Designing a nanobody against an Arm DNA-binding domain-containing protein

The target was the Arm DNA-binding domain-containing protein from Parasutterella sp.

Target sequence: MEFGMQVSTVLEIKNLSAEGYYSVAGCRGLQLRVTKYGKEFYYRYTWQGKRVLLKIGNMKSVSLSDAKKRTFELAELVAKGINPKEKKKLQRAG

Starting nanobody, numbered sequentially along the chain: QVQLQESGGGLVQAGGSLRLSCAASGQTSIIDAVGWFRQAPGKEREFVALIDWDNGDTYYADSVQGRFTISRDNAETTVYLQMNSLKPEDTAVYYCAATDTDDYFDEANYGYWGQGTQVTVSS

Predicted starting complex, target first:
Amino acid sequence: MEFGMQVSTVLEIKNLSAEGYYSVAGCRGLQLRVTKYGKEFYYRYTWQGKRVLLKIGNMKSVSLSDAKKRTFELAELVAKGINPKEKKKLQRAG
Amino acid sequence: QVQLQESGGGLVQAGGSLRLSCAASGQTSIIDAVGWFRQAPGKEREFVALIDWDNGDTYYADSVQGRFTISRDNAETTVYLQMNSLKPEDTAVYYCAATDTDDYFDEANYGYWGQGTQVTVSS
């Protein structure tokens, strides 16, 4: 399982080189994906028994603080029974 | 269900340019990313470029960085690959592919594939 490692600080994140997914301590659902192309934040949640991974943004444009804020907003939607992934698809369709 | 159709392949001299198109149809609202992949004879298929369907972020293989540009026409759900400064080693069948997951750096997650278009770069 590639989802077992945890990070807490901007410095820890900046020093990462091993590819994989990292949980962000203190922010349930926030994942950092490290690839050879960069570092990206994702929100991971469960919807009707299925795991969903939703991109928040890459570190070039989204700070750790902003990613945490966005995670709380997405988690609030889930708590209200709104699926963020489906909301995103509907916005694309118009 | 998403259908993809590539076009624009052909024969071009080294140093030349070519633009590939990938027309997406069907349930295109499920697309999270579109990528271009290529396969030369006797080699494994390799990643070329991808574009994030929502924010337009682009990512390129090192071998094409600075020479190729992936772009999208949102109104028509068409993705383009502009290939400049072509080299004989760019010769391959080029495939467009789409994924319905935000985990789009893993080729295994691309479930929708075009039939491919041949690009041949002569020296």
């Amino acid at each position: 399982m590639e989802f077992g490692m945890q990070v807490s600080t901007v410095l820890e994140i900046k020093n990462l080189s091993a590819e994989g997914y990292y949980s962000v301590a203190g922010c349930r659902g926030l994942q950092l994906r490290v690839t050879k192309y960069g570092k990206e934040f994702y929100y991971r949640y469960t919807w009707q028994g299925k795991r969903v991974l939703l991109k928040i943004g890459n570190m070039k444009s989204v700070s750790l603080s902003d990613a945490k804020k966005r995670t709380f907003e997405l988690a609030e939607l889930v708590a209200k029974g709104i699926n963020p992934k489906e909301k995103k698809k509907l916005q694309r369709a118009g | 269900q998403v259908q993809l159709q590539e076009s624009g392949g052909g024969l071009v001299q080294a140093g030349g340019s070519l633009r590939l198109s990938c027309a997406a149809s069907g349930q295109t609202s499920i697309i999270d990313a579109v990528g271009w992949f290529r396969q030369a004879p006797g080699k494994e298929r390799e990643f070329v470029a991808l574009i994030d369907w929502d924010n337009g972020d682009t990512y390129y293989a090192d071998s094409v960085q600075g020479r190729f540009t992936i772009s999208r026409d949102n109104a028509e759900t068409t993705v383009y690959l502009q290939m400049n400064s072509l080299k004989p080693e760019d010769t391959a069948v080029y495939y467009c592919a789409a994924t319905d997951t935000d985990d789009y750096f893993d080729e295994a997650n691309y479930g929708y594939w075009g039939q491919g278009t041949q690009v041949t770069v002569s020296s």

All structures and binding effects described here were inferred by computation rather than measured.

The first design modeled p.Asp102Gln in the binder's CDR3, and it appeared to impair predicted binding severely. Asp102 had lain against target Tyr42, Leu54 and Lys55, hydrogen bonding to the Lys55 backbone and forming a salt bridge with Lys88. With glutamine, which is longer and uncharged, the binder could not be placed reliably, suggesting that charge, fit or both mattered here. The starting sequence remained the working design.

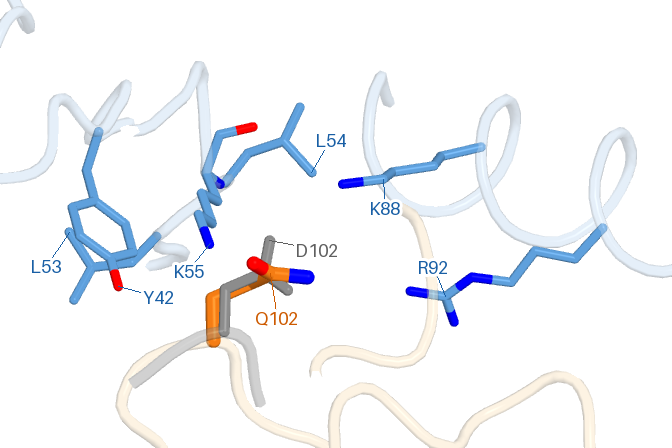
The p.Asp102Gln mutation, with the old side chain in gray, the new one in orange and target residues, including Tyr42, Lys55 and Lys88, in blue. Only one of the repeated predictions is pictured each time, with dashes for its possible hydrogen bonds; the text goes by what most predictions agree on, which may be fewer bonds.

With p.Asp32Asn and p.Phe105Leu on the binder, predicted affinity fell far below that of the working design. Asp32 in CDR1 had formed salt bridges with Lys85, Lys88 and Arg92 in a helical stretch of the target, while Phe105 in CDR3 had covered target Arg33, Thr35, Tyr37 and Glu40. No dependable complex emerged, and this design alone could not apportion the loss.

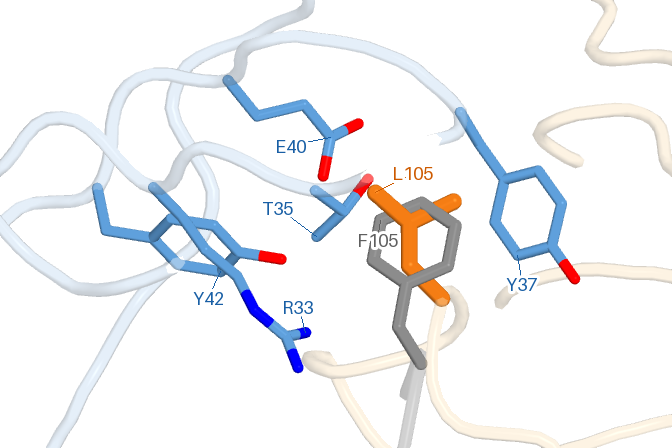
The p.Phe105Leu mutation beside target Arg33, Thr35, Tyr37 and Glu40.

Assuming the binder acquired only p.Asp32Asn, the complex was expected to be far less stable. Its geometry was again uncertain, so this mutation was damaging enough by itself. Asparagine has nearly the shape of aspartate but no charge, which implied that the target's cluster of Lys85, Lys88 and Arg92 needed a negative partner.

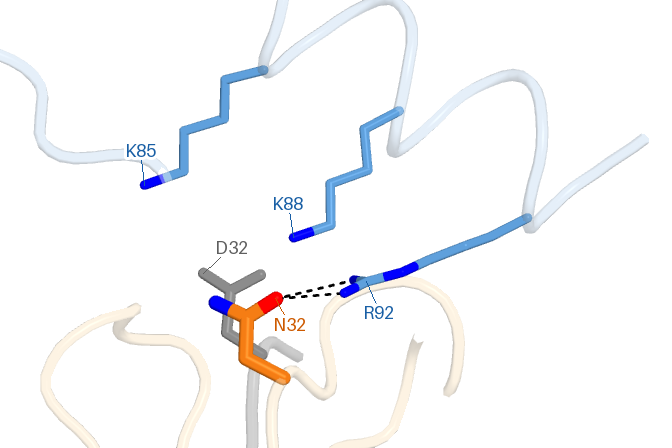
The p.Asp32Asn mutation with target Lys85, Lys88 and Arg92.

As for p.Tyr59Met in CDR2, it greatly weakened predicted affinity. Tyr59 had rested on target Glu40 and hydrogen bonded to both Glu40 and Lys55. Methionine offers neither the hydroxyl nor the rigid ring that positions it, a plausible reason why the variant found no convincing binding mode.

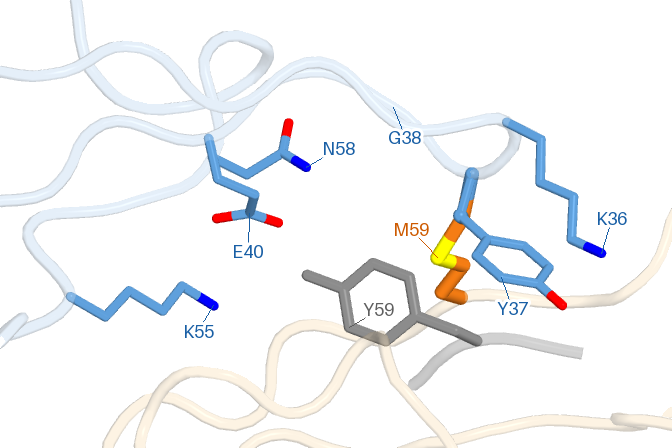
The p.Tyr59Met mutation among target residues including Tyr37, Glu40 and Lys55.

The combination of p.Asp102Glu and p.Tyr104Phe was predicted to leave the binder much less able to bind the target. Glutamate preserved the charge that had paired with target Lys88 but lengthened the side chain. Phenylalanine preserved the ring that had lain against target Lys55 but lacked the hydroxyl to hydrogen bond with it. The complex could not be modeled with confidence, and either mutation might have been responsible.

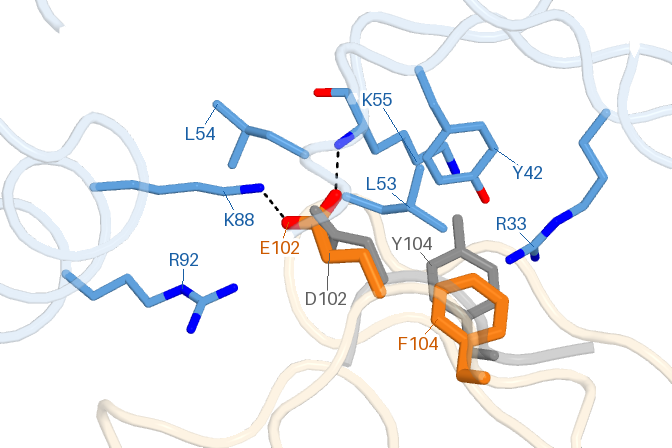
The p.Asp102Glu and p.Tyr104Phe mutations near target Tyr42, Leu54, Lys55 and Lys88.

When p.Ile30Tyr and p.Asp32Glu were modeled together in CDR1, the complex was strongly destabilized. Ile30 had leaned on target Lys89, next to the basic cluster engaged by binder Asp32. Both replacements were larger and may have fitted poorly against this helical surface, but there was no trustworthy structure to show whether either did.

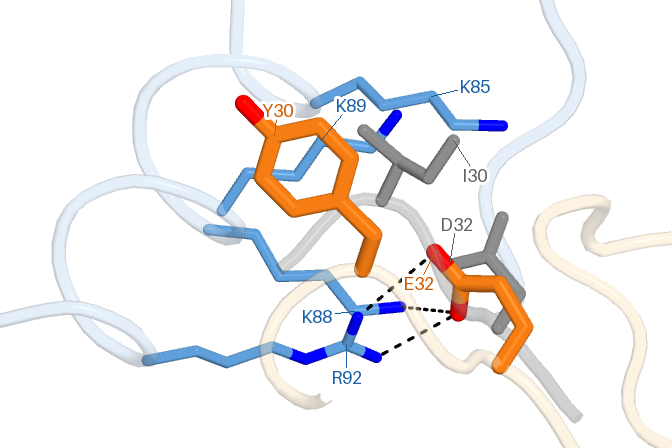
The p.Ile30Tyr and p.Asp32Glu mutations with target Lys85, Lys88, Lys89 and Arg92.

The next design modeled p.Ser29Thr with p.Phe105Leu, and the pair appeared to impair predicted binding. Thr29 in CDR1 kept the backbone hydrogen bond to target Arg92 and added packing against Arg92 and Ala93, while binder Asp102 gained a salt bridge with target Lys85. Leu105 still met target Thr35, Tyr37 and Glu40 but no longer reached Arg33. That loss may have outweighed the gains, although neither mutation was tested alone.

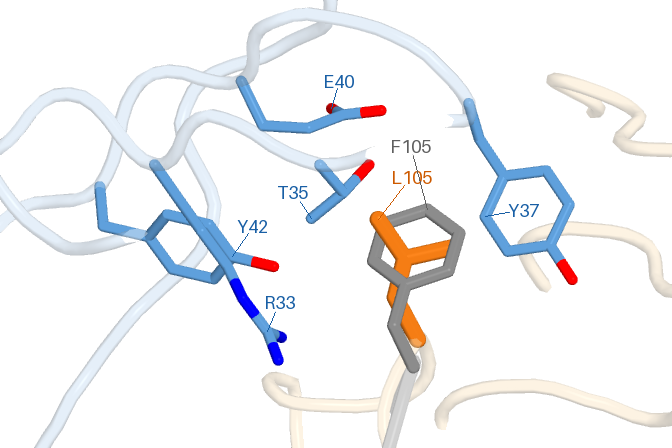
The p.Phe105Leu mutation with target Arg33, Thr35, Tyr37, Glu40 and Tyr42.

With p.Thr99Ser and p.Asp106Glu in the binder's CDR3, predicted affinity increased relative to the working design. Neither original residue had made a lasting contact with the target, nor did Ser99. Glu106, however, formed a salt bridge with target Arg33, presumably because its extra methylene brought the carboxylate within reach. This was the likelier source of the gain, though a contribution from Ser99 could not be excluded. Elsewhere, binder Asp32 lost its salt bridge with target Lys85. Both mutations entered the working design.

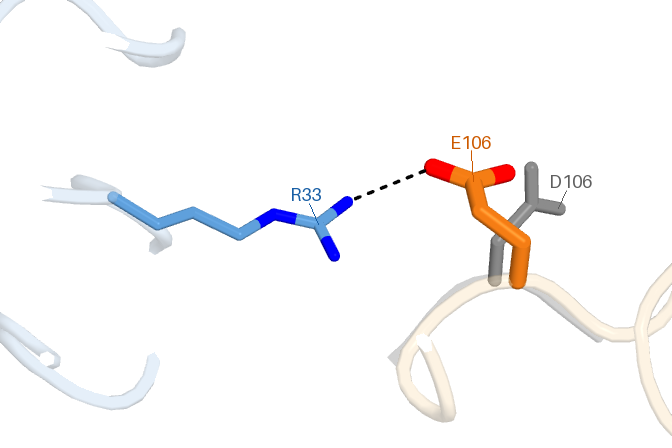
The p.Asp106Glu mutation beside target Arg33.

Once the binder also acquired p.Asn55Asp in CDR2, the complex was expected to be more stable. Binder Asn55 had only grazed the target's Lys55, whereas Asp55 formed a salt bridge with it. That lysine had paired with binder Asp52 and Asp57 from the start, yet it apparently rewarded further negative charge that added no bulk. The mutation was carried forward.

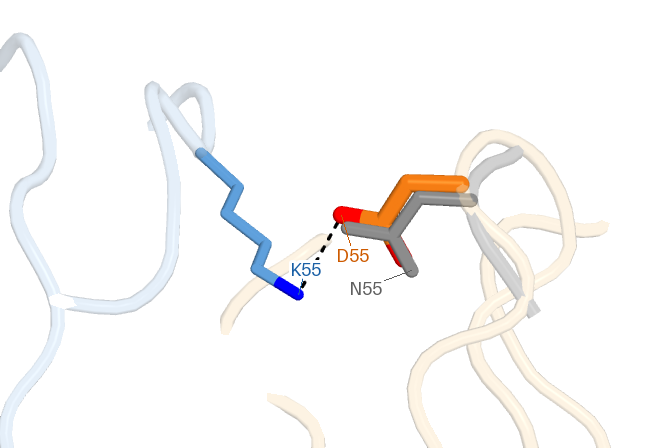
The binder's p.Asn55Asp mutation beside the target's Lys55.

In the case of p.Asp100Ser in CDR3, predicted affinity stayed about as it was. Asp100 had hydrogen bonded to target Lys85 through its backbone, and Ser100 did the same. A main-chain contact can survive a change of side chain, which probably explained the tolerance. The working design kept Asp100.

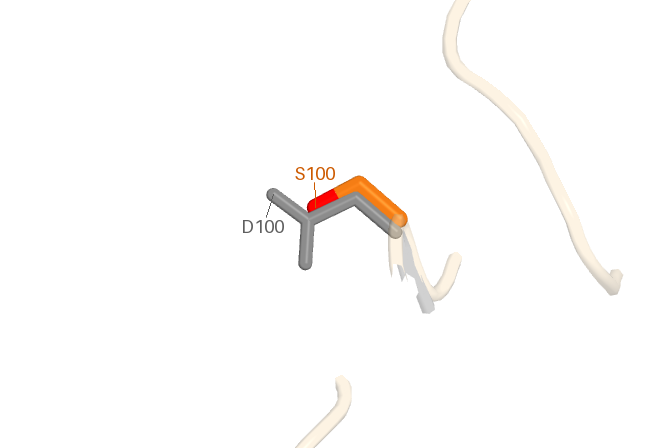
The p.Asp100Ser mutation, with no target residue near enough to be drawn.

The p.Glu106Gln variant was predicted to be far less able to bind the target. Glutamine matched the length of Glu106 but could not reproduce its salt bridge with target Arg33, and the binder had no well-defined placement. Since the earlier Asp106 had supported a complex without that bridge, the size of the loss suggested that negative charge mattered here even without direct pairing.

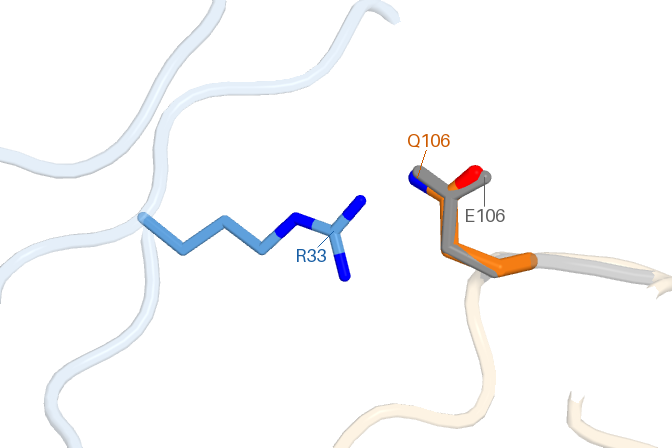
The p.Glu106Gln variant laid onto the earlier design's pose, next to target Arg33.

When p.Ile30Tyr and p.Asp102Val were modeled, the complex was greatly destabilized. Ile30 had by now only brushed target Arg92, and Tyr30 settled against Lys89. Val102 touched target Tyr42 and Leu53, and its backbone hydrogen bond moved from Tyr42 to Arg33, but the aspartate's links to target Leu54, Lys55 and Lys88 were gone. Binder Asp32 and Asp100 also lost their bonds to target Lys88 and Lys85, respectively. Removing a carboxylate from this basic region was a plausible cause, although the tyrosine's share was unknown.

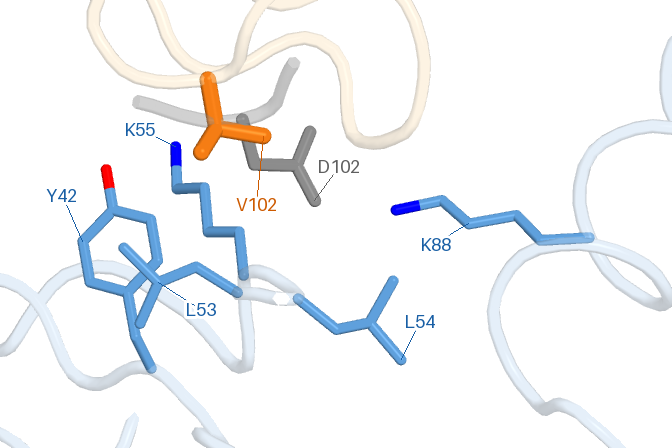
The p.Asp102Val mutation among target Tyr42, Leu53, Leu54, Lys55 and Lys88.

Another design modeled p.Ile30Thr with p.Thr101Asp, which appeared to impair predicted binding. Before and after the change, binder position 30 barely reached target Arg92, and position 101 in CDR3 barely reached target Lys85. The contacts did not explain the decline, but placing an acid near a lysine evidently did not guarantee a salt bridge.

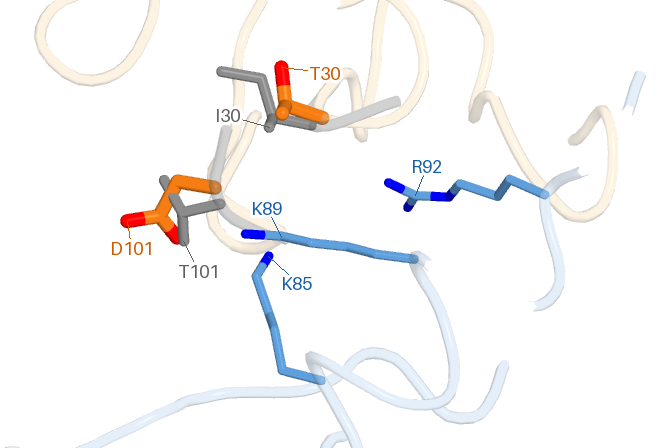
The p.Ile30Thr and p.Thr101Asp mutations with target Lys85, Lys89 and Arg92.

With p.Tyr104Gln on the binder, predicted affinity decreased sharply relative to the working design. Tyr104 had both pressed against target Lys55 and hydrogen bonded to it, whereas Gln104 made only glancing contact with target Glu40, Tyr42 and Lys55. Binder Phe105 also came away from target Arg33. New contacts from binder Asp52 to target Lys55 and from binder Asp102 to target Lys85 did not compensate. The tyrosine probably supplied a broad surface and a well-placed polar group that flexible glutamine could not replace.

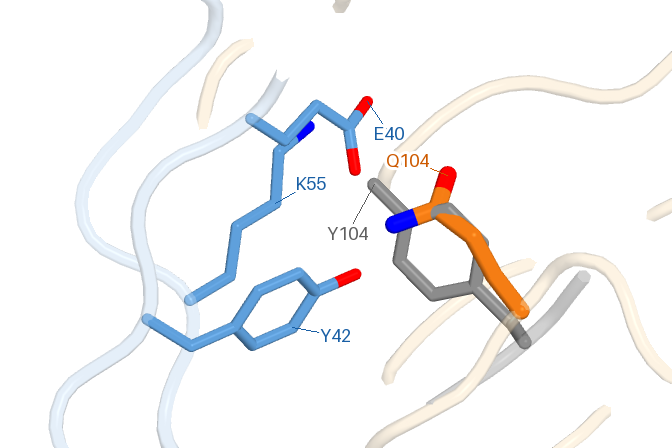
The p.Tyr104Gln mutation near target Glu40, Tyr42 and Lys55.

Assuming the binder acquired p.Phe105Gln, the complex was expected to be more stable. Like phenylalanine, Gln105 lay against target Arg33, Thr35 and Tyr37, but it also hydrogen bonded to Thr35 and Glu40. This largely polar patch seemed better served by an amide than by a nonpolar ring. Binder Ser29 gained contact with target Ala93, while framework Phe47 parted from target Tyr37 and binder Asp102 lost its backbone hydrogen bond to target Tyr42. The mutation joined the working design.

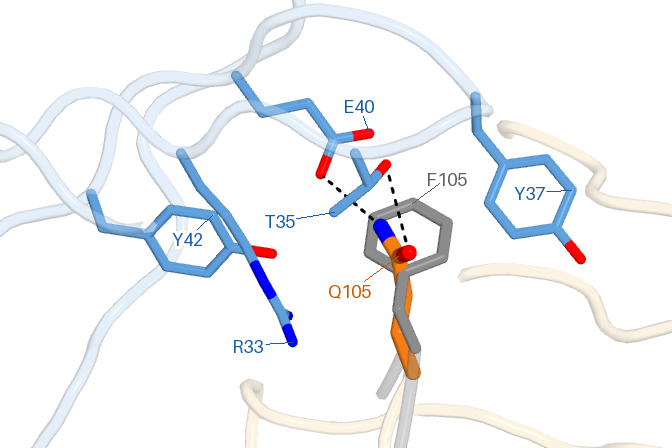
The p.Phe105Gln mutation among target Arg33, Thr35, Tyr37 and Glu40.

As for p.Asp52Asn in CDR2, it weakened predicted affinity. The salt bridge from Asp52 to target Lys55 dwindled to a marginal contact. Binder Tyr59 lost its packing against target Glu40 and its hydrogen bond to Lys55, and binder Gln105 left target Tyr37, although binder Asp102 and Tyr104 gained hydrogen bonds to target Tyr42 and Glu40, respectively. The charge at position 52 thus seemed to help organize the neighboring contacts.

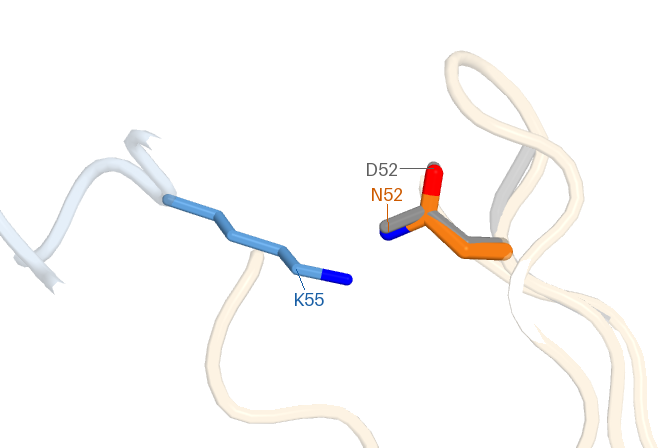
The p.Asp52Asn mutation beside target Lys55.

The variant carrying p.Asp102Glu and p.Asp103Ala was predicted to be much less able to bind the target. Asp102 had engaged target Leu54, Lys55 and Lys88. Asp103 had hydrogen bonded to target Tyr21, paired with Arg33 and rested on Leu53. Glutamate lengthened the first side chain and alanine removed the carboxylate of the second, but no reliable complex resulted, and their effects could not be separated. Neither mutation was kept.

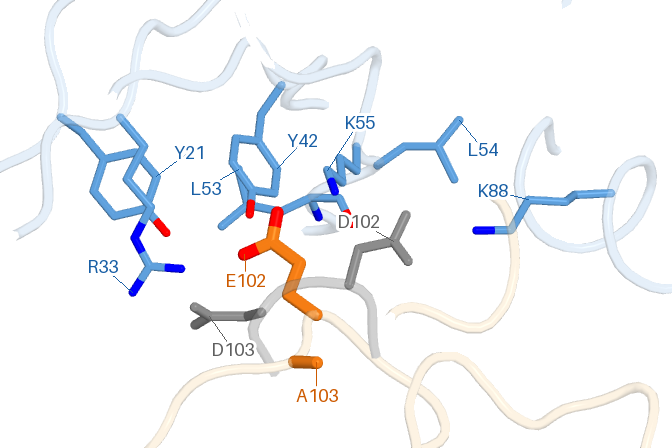
The p.Asp102Glu and p.Asp103Ala variant laid onto the earlier design's pose, near target Tyr21, Arg33, Leu53, Lys55 and Lys88.

The best design overall therefore carried p.Asn55Asp, p.Thr99Ser, p.Phe105Gln and p.Asp106Glu. It was predicted to bind far better than the starting nanobody, and its interface was modeled with confidence.

Final sequence: QVQLQESGGGLVQAGGSLRLSCAASGQTSIIDAVGWFRQAPGKEREFVALIDWDDGDTYYADSVQGRFTISRDNAETTVYLQMNSLKPEDTAVYYCAASDTDDYQEEANYGYWGQGTQVTVSS

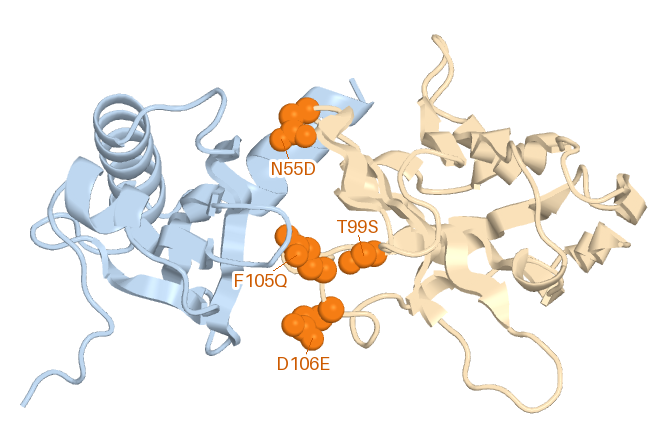
The whole final complex, with the target in pale blue, the binder in pale orange and the side chains that differ from the start as orange spheres.

Taken together, the predictions favored a binder that met this target's basic residues with precisely placed acids. Binder Asp32, Asp54 and Asp102 served the helical cluster of target Lys85, Lys88 and Arg92. Binder Asp52, Asp55 and Asp57 surrounded target Lys55, while binder Asp103 and the longer Glu106 paired with target Arg33. Among uncharged binder residues, the predictions favored tyrosines at positions 59 and 104, both hydrogen bonded to target Lys55, and glutamine at 105, which could both pack and hydrogen bond around target Thr35 and Glu40.

The predictions disfavored replacing the acids at binder positions 32, 52, 102 or 106 with amides, and giving up either tyrosine. Lengthening Asp32 or Asp102 to glutamate also looked risky, although it was tried only alongside other mutations. Position 100, which bound through its backbone, tolerated serine. The favored designs left the established charged positions intact and gave nearby side chains the reach or polarity to form salt bridges and hydrogen bonds of their own.